The binder covers a largely helical surface of a MarR family transcriptional regulator from Pseudomonadota. Its first helix lies along a mostly hydrophobic stretch, while its third meets more polar and charged residues.

Target sequence: MSQDAHDQVLITLRRIIQAIDIHSRSLKKKSGLTTPQLLIMQAISKLGVVPIRALATQVNLSQATVTTIIDRLEAHGLVSRERSQEDKRKVHALLTDKGRQLLEQAPEPMQAHFVSRFKELQEWEKGMLVASLQRLADLMDAPDADDTFLTDEPERPQF

Starting minibinder, 64 residues: SFFSPFNFFERFYILYLRLRFGGNVDAKIEFLSSFVNSEDEFERDWADVLLDRLRRYRRRRRRQ

Co-folded model of the target and the binder:
């Protein structure tokens, strides 16, 4: 019986992931962007002209990973790089005109659609879903994103 | 924060991996590594994001 419950949770999570993937692939057909690409572009738009390191901190990814996604965005002509005139060791990511136009026309990420439908649920349904997901995360020893816990600042090099 | 949407989506993927592989972080990393060269750009981007999280987690665990 408990083993059946484990299987049911796993199956349900697979269905949730599939729904997220279907919606994200629909977004890609409409905008040409994967969800990680869209989120990086939104961060660039919001922060303005900042070094890639500041962008990586903002989205909580390593610089290497952000650079990989920026490479893909640059290949699509949506982002460009330039060196700072004040510190040529720093590389800034900028939206191109194509990137800015695409981002303005892009629909909200899947969260907007989910939130709209979630708001239509009864209060007891909302409470049950939130509590279940939080408890499941705790049981799996999955820490919530905590910048203090996730970042090891004392080991960063000083310039 | 508004930029935490990565945390929202990735929690479901991380939960799925933990149910499938338990606490075996190396198995999760091996599984995701098979997608980093996928023909599907969606799979590549998410694999890179999730691997970034799991490798960071593995480093913290090794310190403990």
């Amino acid at each position: 019986m408990s083993q059946d419950a484990h299987d049911q949770v796993l199956i349900t999570l697979r269905r949730i992931i599939q729904a997220i993937d279907i919606h994200s692939r629909s977004l890609k057909k409409k905008s040409g962007l994967t969800t990680p690409q869209l989120l990086i572009m939104q961060a660039i738009s919001k922060l303005g002209v900042v070094p890639i390191r500041a962008l990586a901190t903002q989205v909580n990814l390593s610089q290497a990973t952000v650079t990989t996604i920026i490479d893909r965005l640059e290949a699509h002509g949506l982002v460009s790089r330039e060196r700072s005139q004040e510190d040529k060791r720093k590389v800034h990511a900028l939206l191109t005109d194509k990137g800015r136009q695409l981002l303005e026309q892009a629909p909200e990420p899947m969260q907007a659609h989910f939130v709209s439908r979630f708001k239509e649920l009864q209060e007891w349904e909302k409470g049950m879903l939130v509590a279940s997901l939080q408890r499941l995360a705790d049981l799996m020893d999955a820490p919530d994103a905590d910048d203090t816990f996730l970042t090891d600042e004392p080991e960063r090099p000083q310039f | 924060s508004f930029f935490s949407p990565f945390n929202f989506f990735e929690r479901f993927y991380i939960l799925y991996l933990r149910l499938r592989f338990g606490g075996n972080v190396d198995a999760k990393i091996e599984f995701l590594s098979s997608f980093v060269n996928s023909e599907d750009e969606f799979e590549r981007d998410w694999a890179d994001v999730l691997l970034d999280r799991l490798r960071r987690y593995r480093r913290r665990r090794r310190r403990q």

Every structure here, and every gain, loss or tie, is computed rather than measured. Each step mutates the parent sequence, meaning the best binder so far.

How does R11->I with F12->I look for binding? Poor; predicted binding deteriorates. The binder's F12 rests against target I16, I20 and L133, whereas isoleucine reaches only I16 and I17, and the binder shifts. Position 11 hardly meets the target either way. The lost ring may be responsible, though the mutations are not separated.

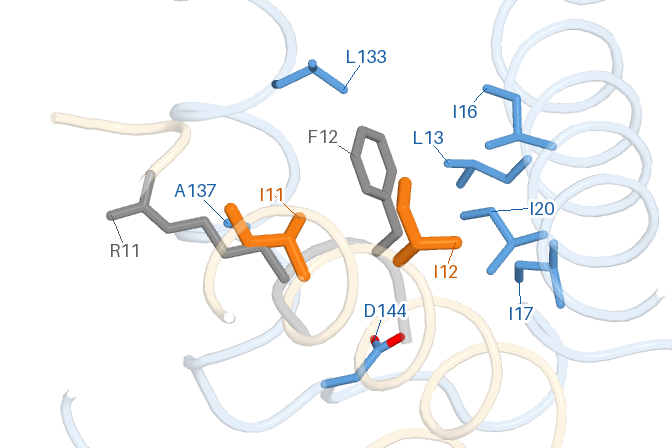
F12->I and R11->I near target I16, I20 and A137, with old side chains gray, new ones orange and target residues blue. In every panel, a dashed line is a polar contact in that particular model; the text counts only contacts that most of the models share.

Do F12->L, R20->Q and D52->I render the binder less effective? Yes, far less effective in the prediction, with no reliable placement. Isoleucine cannot make the hydrogen bonds that binder D52 forms with target S62 and T65, and leucine removes the ring at 12. Binder R20 has no consistent contact to lose.

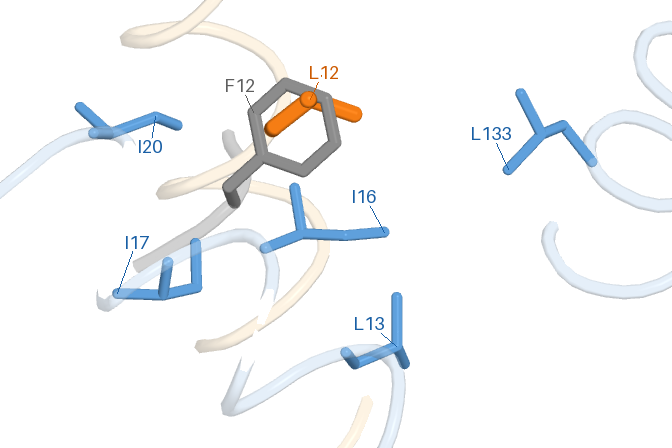
F12->L near target I16, I20 and L133.

Do L15->Y, E41->M and Y57->N make the binder stickier? No, it is predicted to be less sticky, and its position is uncertain. Tyrosine brings a hydroxyl to a hydrophobic site among target L13, L136, A137 and M140. Methionine gives up hydrogen bonds to target Q37 and H76, while binder Y57 has no regular partner.

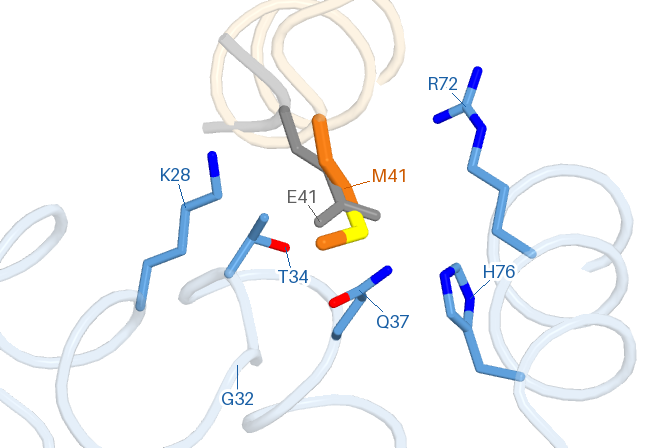
E41->M near target T34, Q37 and H76.

Is the F42->D, V49->A, Y57->R variant a gain, a loss or neutral? A predicted loss, with no settled binding arrangement. Binder F42 lies against target D21, S24 and R25, so aspartate may be repelled by D21. Alanine also offers less surface than valine to target P36 and L61.

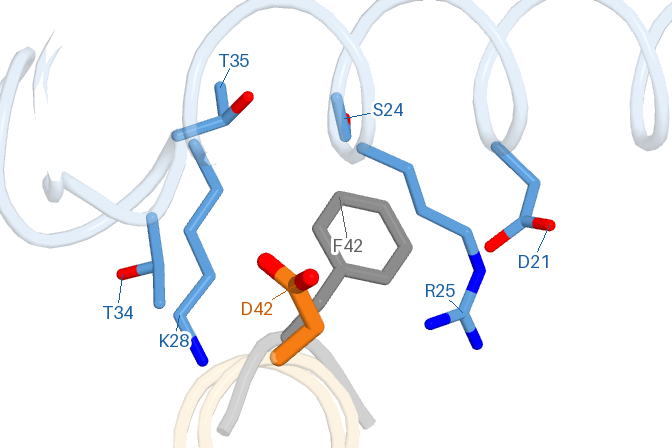
F42->D near target D21, S24 and R25.

How do L19->Y, E41->L and D52->N look for binding? Very poor; computed binding falls sharply, leaving the new contacts unclear. Tyrosine may crowd the spot that binder L19 fills beside target L10, L13 and M140. The other mutations each remove a hydrogen-bonding carboxylate, although asparagine remains polar.

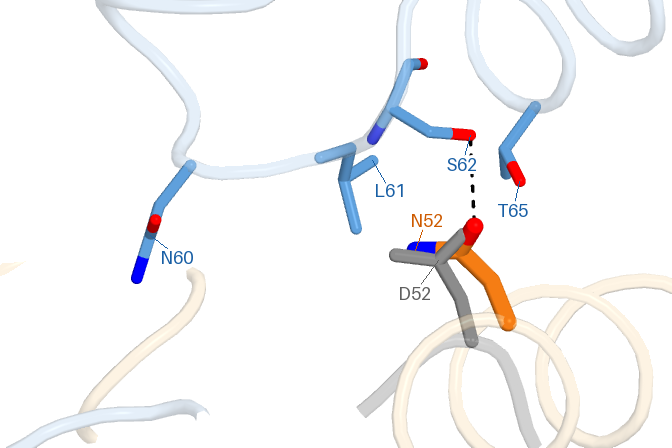
D52->N near target L61, S62 and T65.

Do E41->H and D45->L render the binder less effective? Yes, predicted binding is much weaker, with no dependable fit. Binder D45 hydrogen-bonds to target T34 and Q37 and forms a salt bridge with R72. Leucine can do neither, a plausible cause, though replacing binder E41 may contribute.

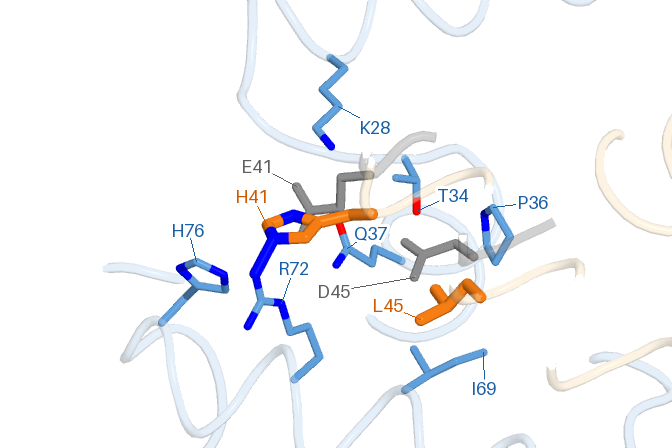
D45->L and E41->H near target T34, Q37, R72 and H76.

Do R18->L and D48->S make the binder stickier? No, about equally sticky as modelled, so neither is kept. Leucine still touches target M140 but loses arginine's hydrogen bonds to the backbone there. Serine trades a salt bridge with target R72 for a hydrogen bond. The binder shifts, and new salt bridges to target D141 and K28 may compensate.

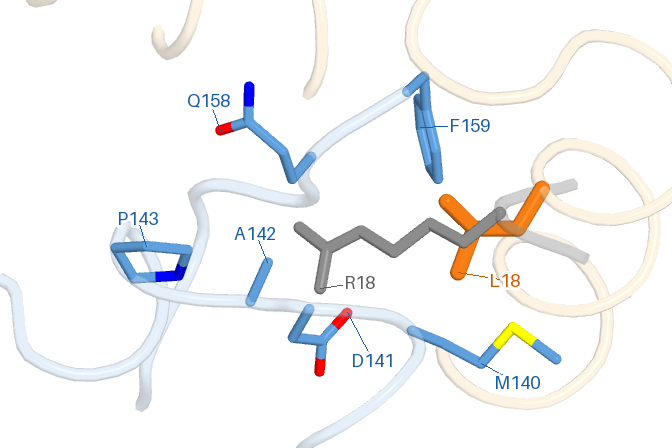
R18->L near target M140, D141 and A142.

Does combining F8->Y, L15->R and D48->R count as gain, loss or neutral? A large predicted loss, with the binder's location unresolved. Arginine at 15 puts a charge into a hydrophobic patch, and at 48 it would face the like-charged target R72. Tyrosine adds a hydroxyl near target Q111 and F114. Any of these could hurt.

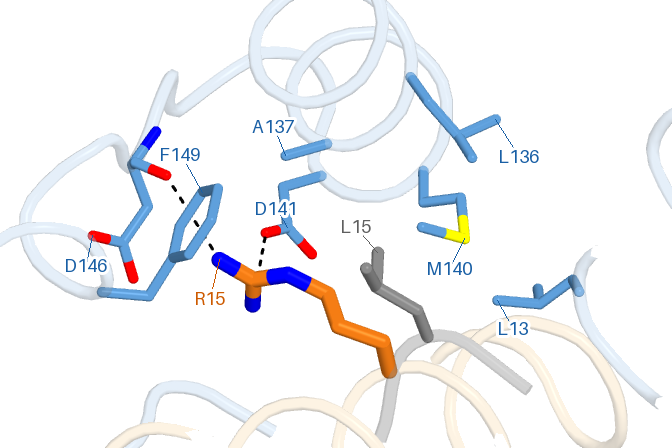
L15->R near target L13, L136 and M140.

How does Y16->W with E41->Y look? Poor; binding is expected to weaken. Both side chains grow, one beside target I17 and the other where glutamate bonds to target Q37 and H76. Crowding is possible, but the modelled complex is too uncertain to show it.

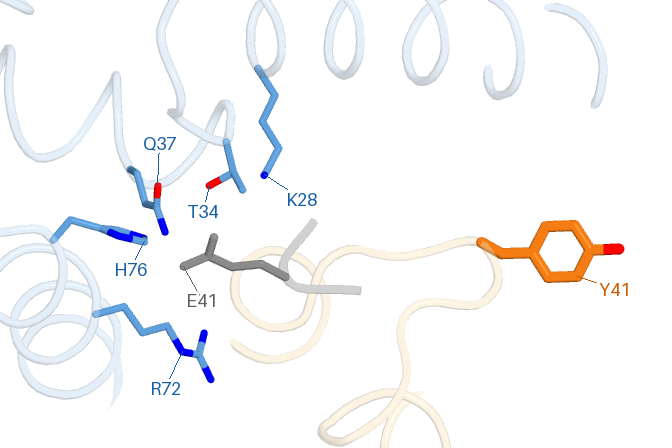
E41->Y, overlaid on the parent's pose, near target Q37 and H76.

Do F8->M and E41->R render the binder less effective? Yes, much less by prediction, and no clear docking emerges. Methionine removes the ring lying against target Q111 and F114. Arginine reverses a charge near target K28 and R72, which may repel it.

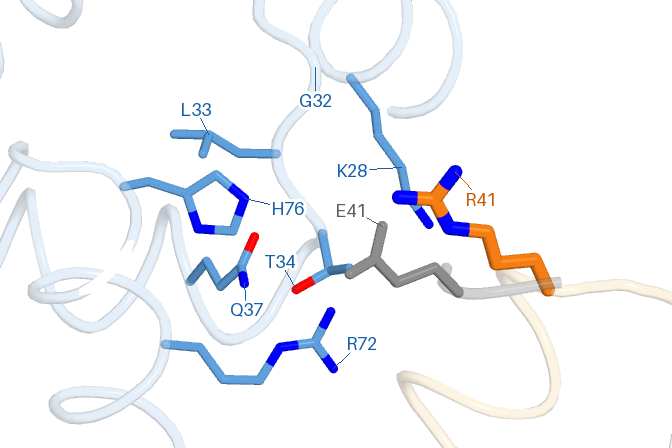
E41->R near target K28, Q37 and R72.

Do F2->Y and D45->T make the binder stickier? No, far less sticky in the computation, with no trustworthy placement. Binder F2 has no lasting contact, so suspicion falls on position 45, where threonine cannot keep the salt bridge to target R72.

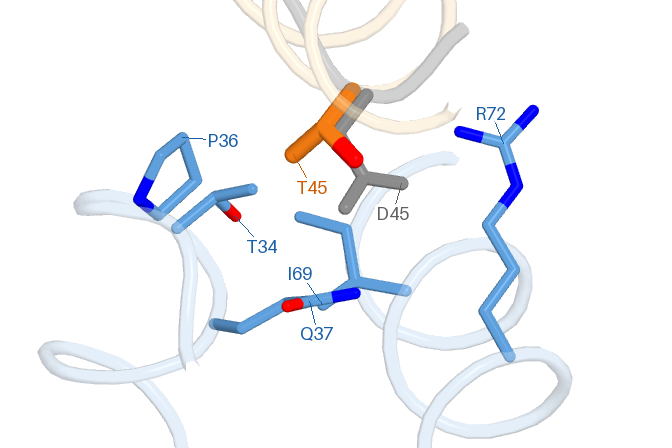
D45->T near target T34, Q37 and R72.

Is the P5->G, L15->F, R18->Q variant a gain, a loss or neutral? Neutral for predicted binding, so the parent sequence stays. In a shifted binder, glycine loses proline's contacts with target L39 and Q111, and glutamine only grazes M140 and D141. Phenylalanine still meets target L13, A137 and M140, suggesting that position 15 accepts another hydrophobic shape.

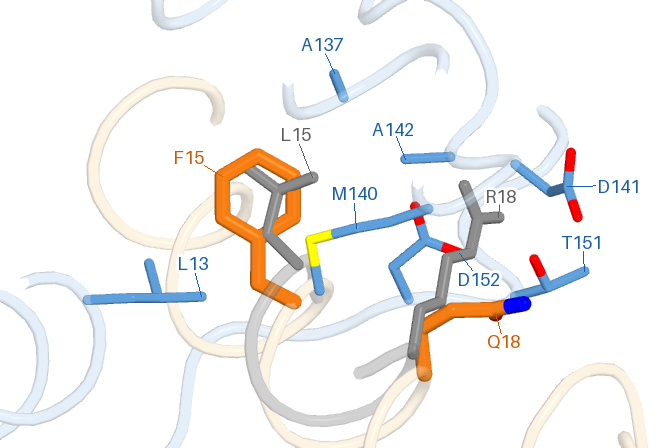
L15->F and R18->Q near target L13, M140 and D141.

How do E43->D and D52->S look for binding? Poor; modelled binding declines and the fit becomes doubtful. Binder E43 only brushes target R25. Serine at 52 is uncharged and may be too short to engage both target S62 and T65 as aspartate does.

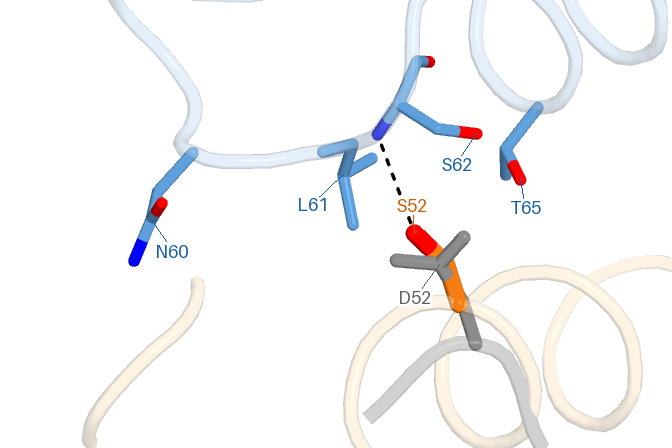
D52->S near target S62 and T65.

Do Y13->M and R18->A render the binder less effective? No; it is predicted to be about equally effective, and neither is adopted. The binder shifts, with methionine still against target I17 and alanine against M140. The lost hydrogen bonds, to target D21 and the backbone of M140 and D141, appear dispensable.

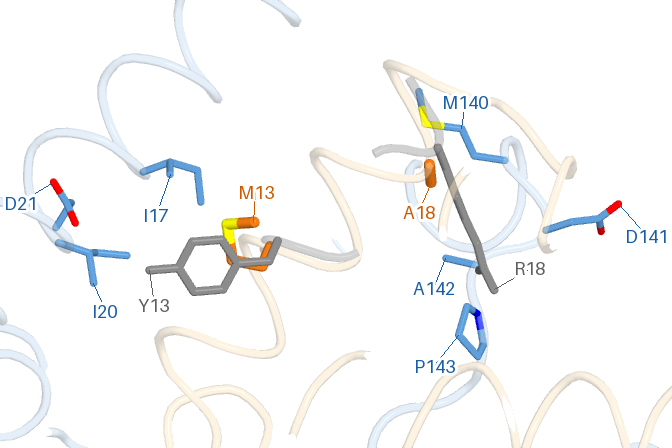
R18->A and Y13->M near target I17, D21 and M140.

Do F6->L and F42->V make the binder stickier? Yes, stickier by prediction, and both enter the parent sequence. Leucine keeps target L39 and L61 but releases P36, I40 and V59. Valine leaves target D21 and S24, keeps R25 and adds K28. As the binder shifts, its E41 exchanges target T34 and Q37 for a salt bridge with K28, and its W46 hydrogen-bonds to target S24. Smaller side chains may let the helices seat better, though neither mutation is tested alone.

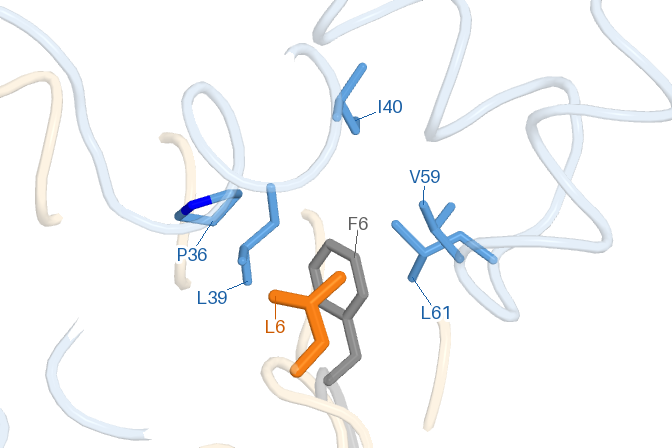
F6->L near target P36, L39 and L61.

Are N7->T, D52->W and R56->Q together a gain, a loss or neutral? A computed loss against the new parent sequence. The binder moves, and tryptophan touches target S62 without aspartate's hydrogen bonds to S62 and T65. Glutamine loses arginine's bonds to target N60 and L61, while position 7 still skims N60. A looser hold on this loop is a likely explanation.

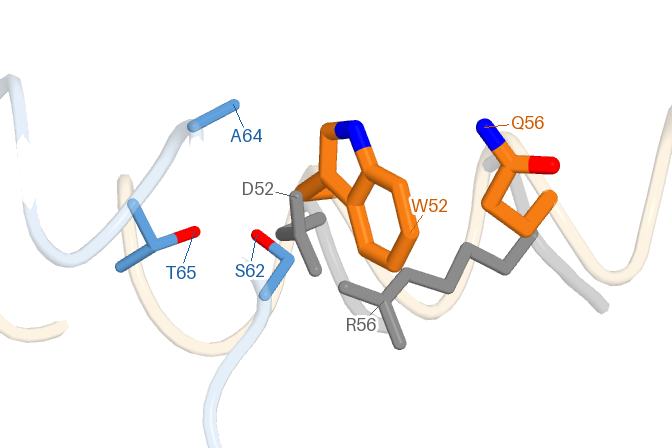
D52->W and R56->Q near target S62, A64 and T65, with the old binder overlaid on the new pose.

How do the binder mutations F9->L, K28->M and E43->T look? Promising: predicted binding improves, and all three are kept. Leucine retains target I20 and Q111 but leaves M110. Threonine hydrogen-bonds to target R25, replacing the salt bridge glutamate makes in this parent, and binder position 28 stays without a regular partner. Binder Y16 gains contact with target R14, but other contacts disappear, so the structure does not clearly explain the improvement.

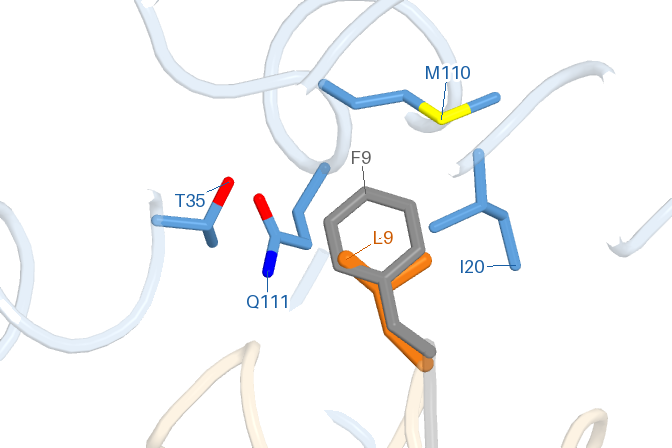
F9->L near target I20, M110 and Q111.

The best design carries F6->L, F9->L, K28->M, F42->V and E43->T. It is predicted to bind far better than the start, with a confidently modelled interface.

Final sequence: SFFSPLNFLERFYILYLRLRFGGNVDAMIEFLSSFVNSEDEVTRDWADVLLDRLRRYRRRRRRQ

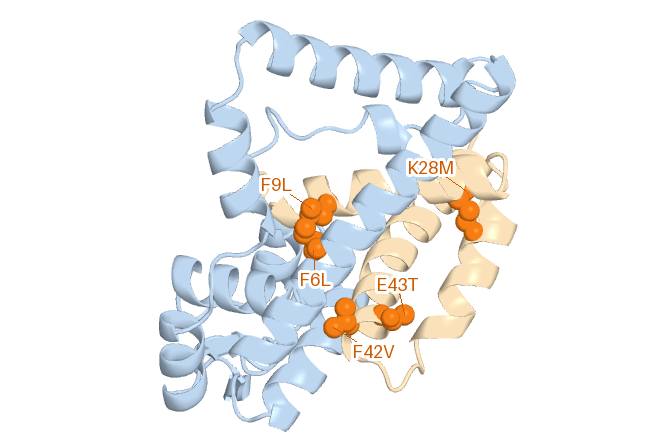
The final complex, with the target pale blue, the binder pale orange and mutated side chains as orange spheres.

Against this target, the predictions favor a hydrophobic face on the binder's first helix: F8 against target F114, F12 against target I16, I20 and L133, and L15, Y16 and L19 over the patch containing target L10, L13 and M140. Bigger is not always better, since the improved designs use leucine at 6 and 9 and valine at 42 in place of phenylalanine. Binder positions 5, 13 and 18 appear more forgiving.

On the third helix, the predictions favor acidic side chains: binder D45 for target T34, Q37 and R72, binder D52 for target S62 and T65, and binder E41 for target K28. Every variant replacing one of these fares worse, although always alongside other mutations. They also favor avoiding positive charge at binder positions 15, 41 and 48, negative charge at 42, and loss of the ring at 12.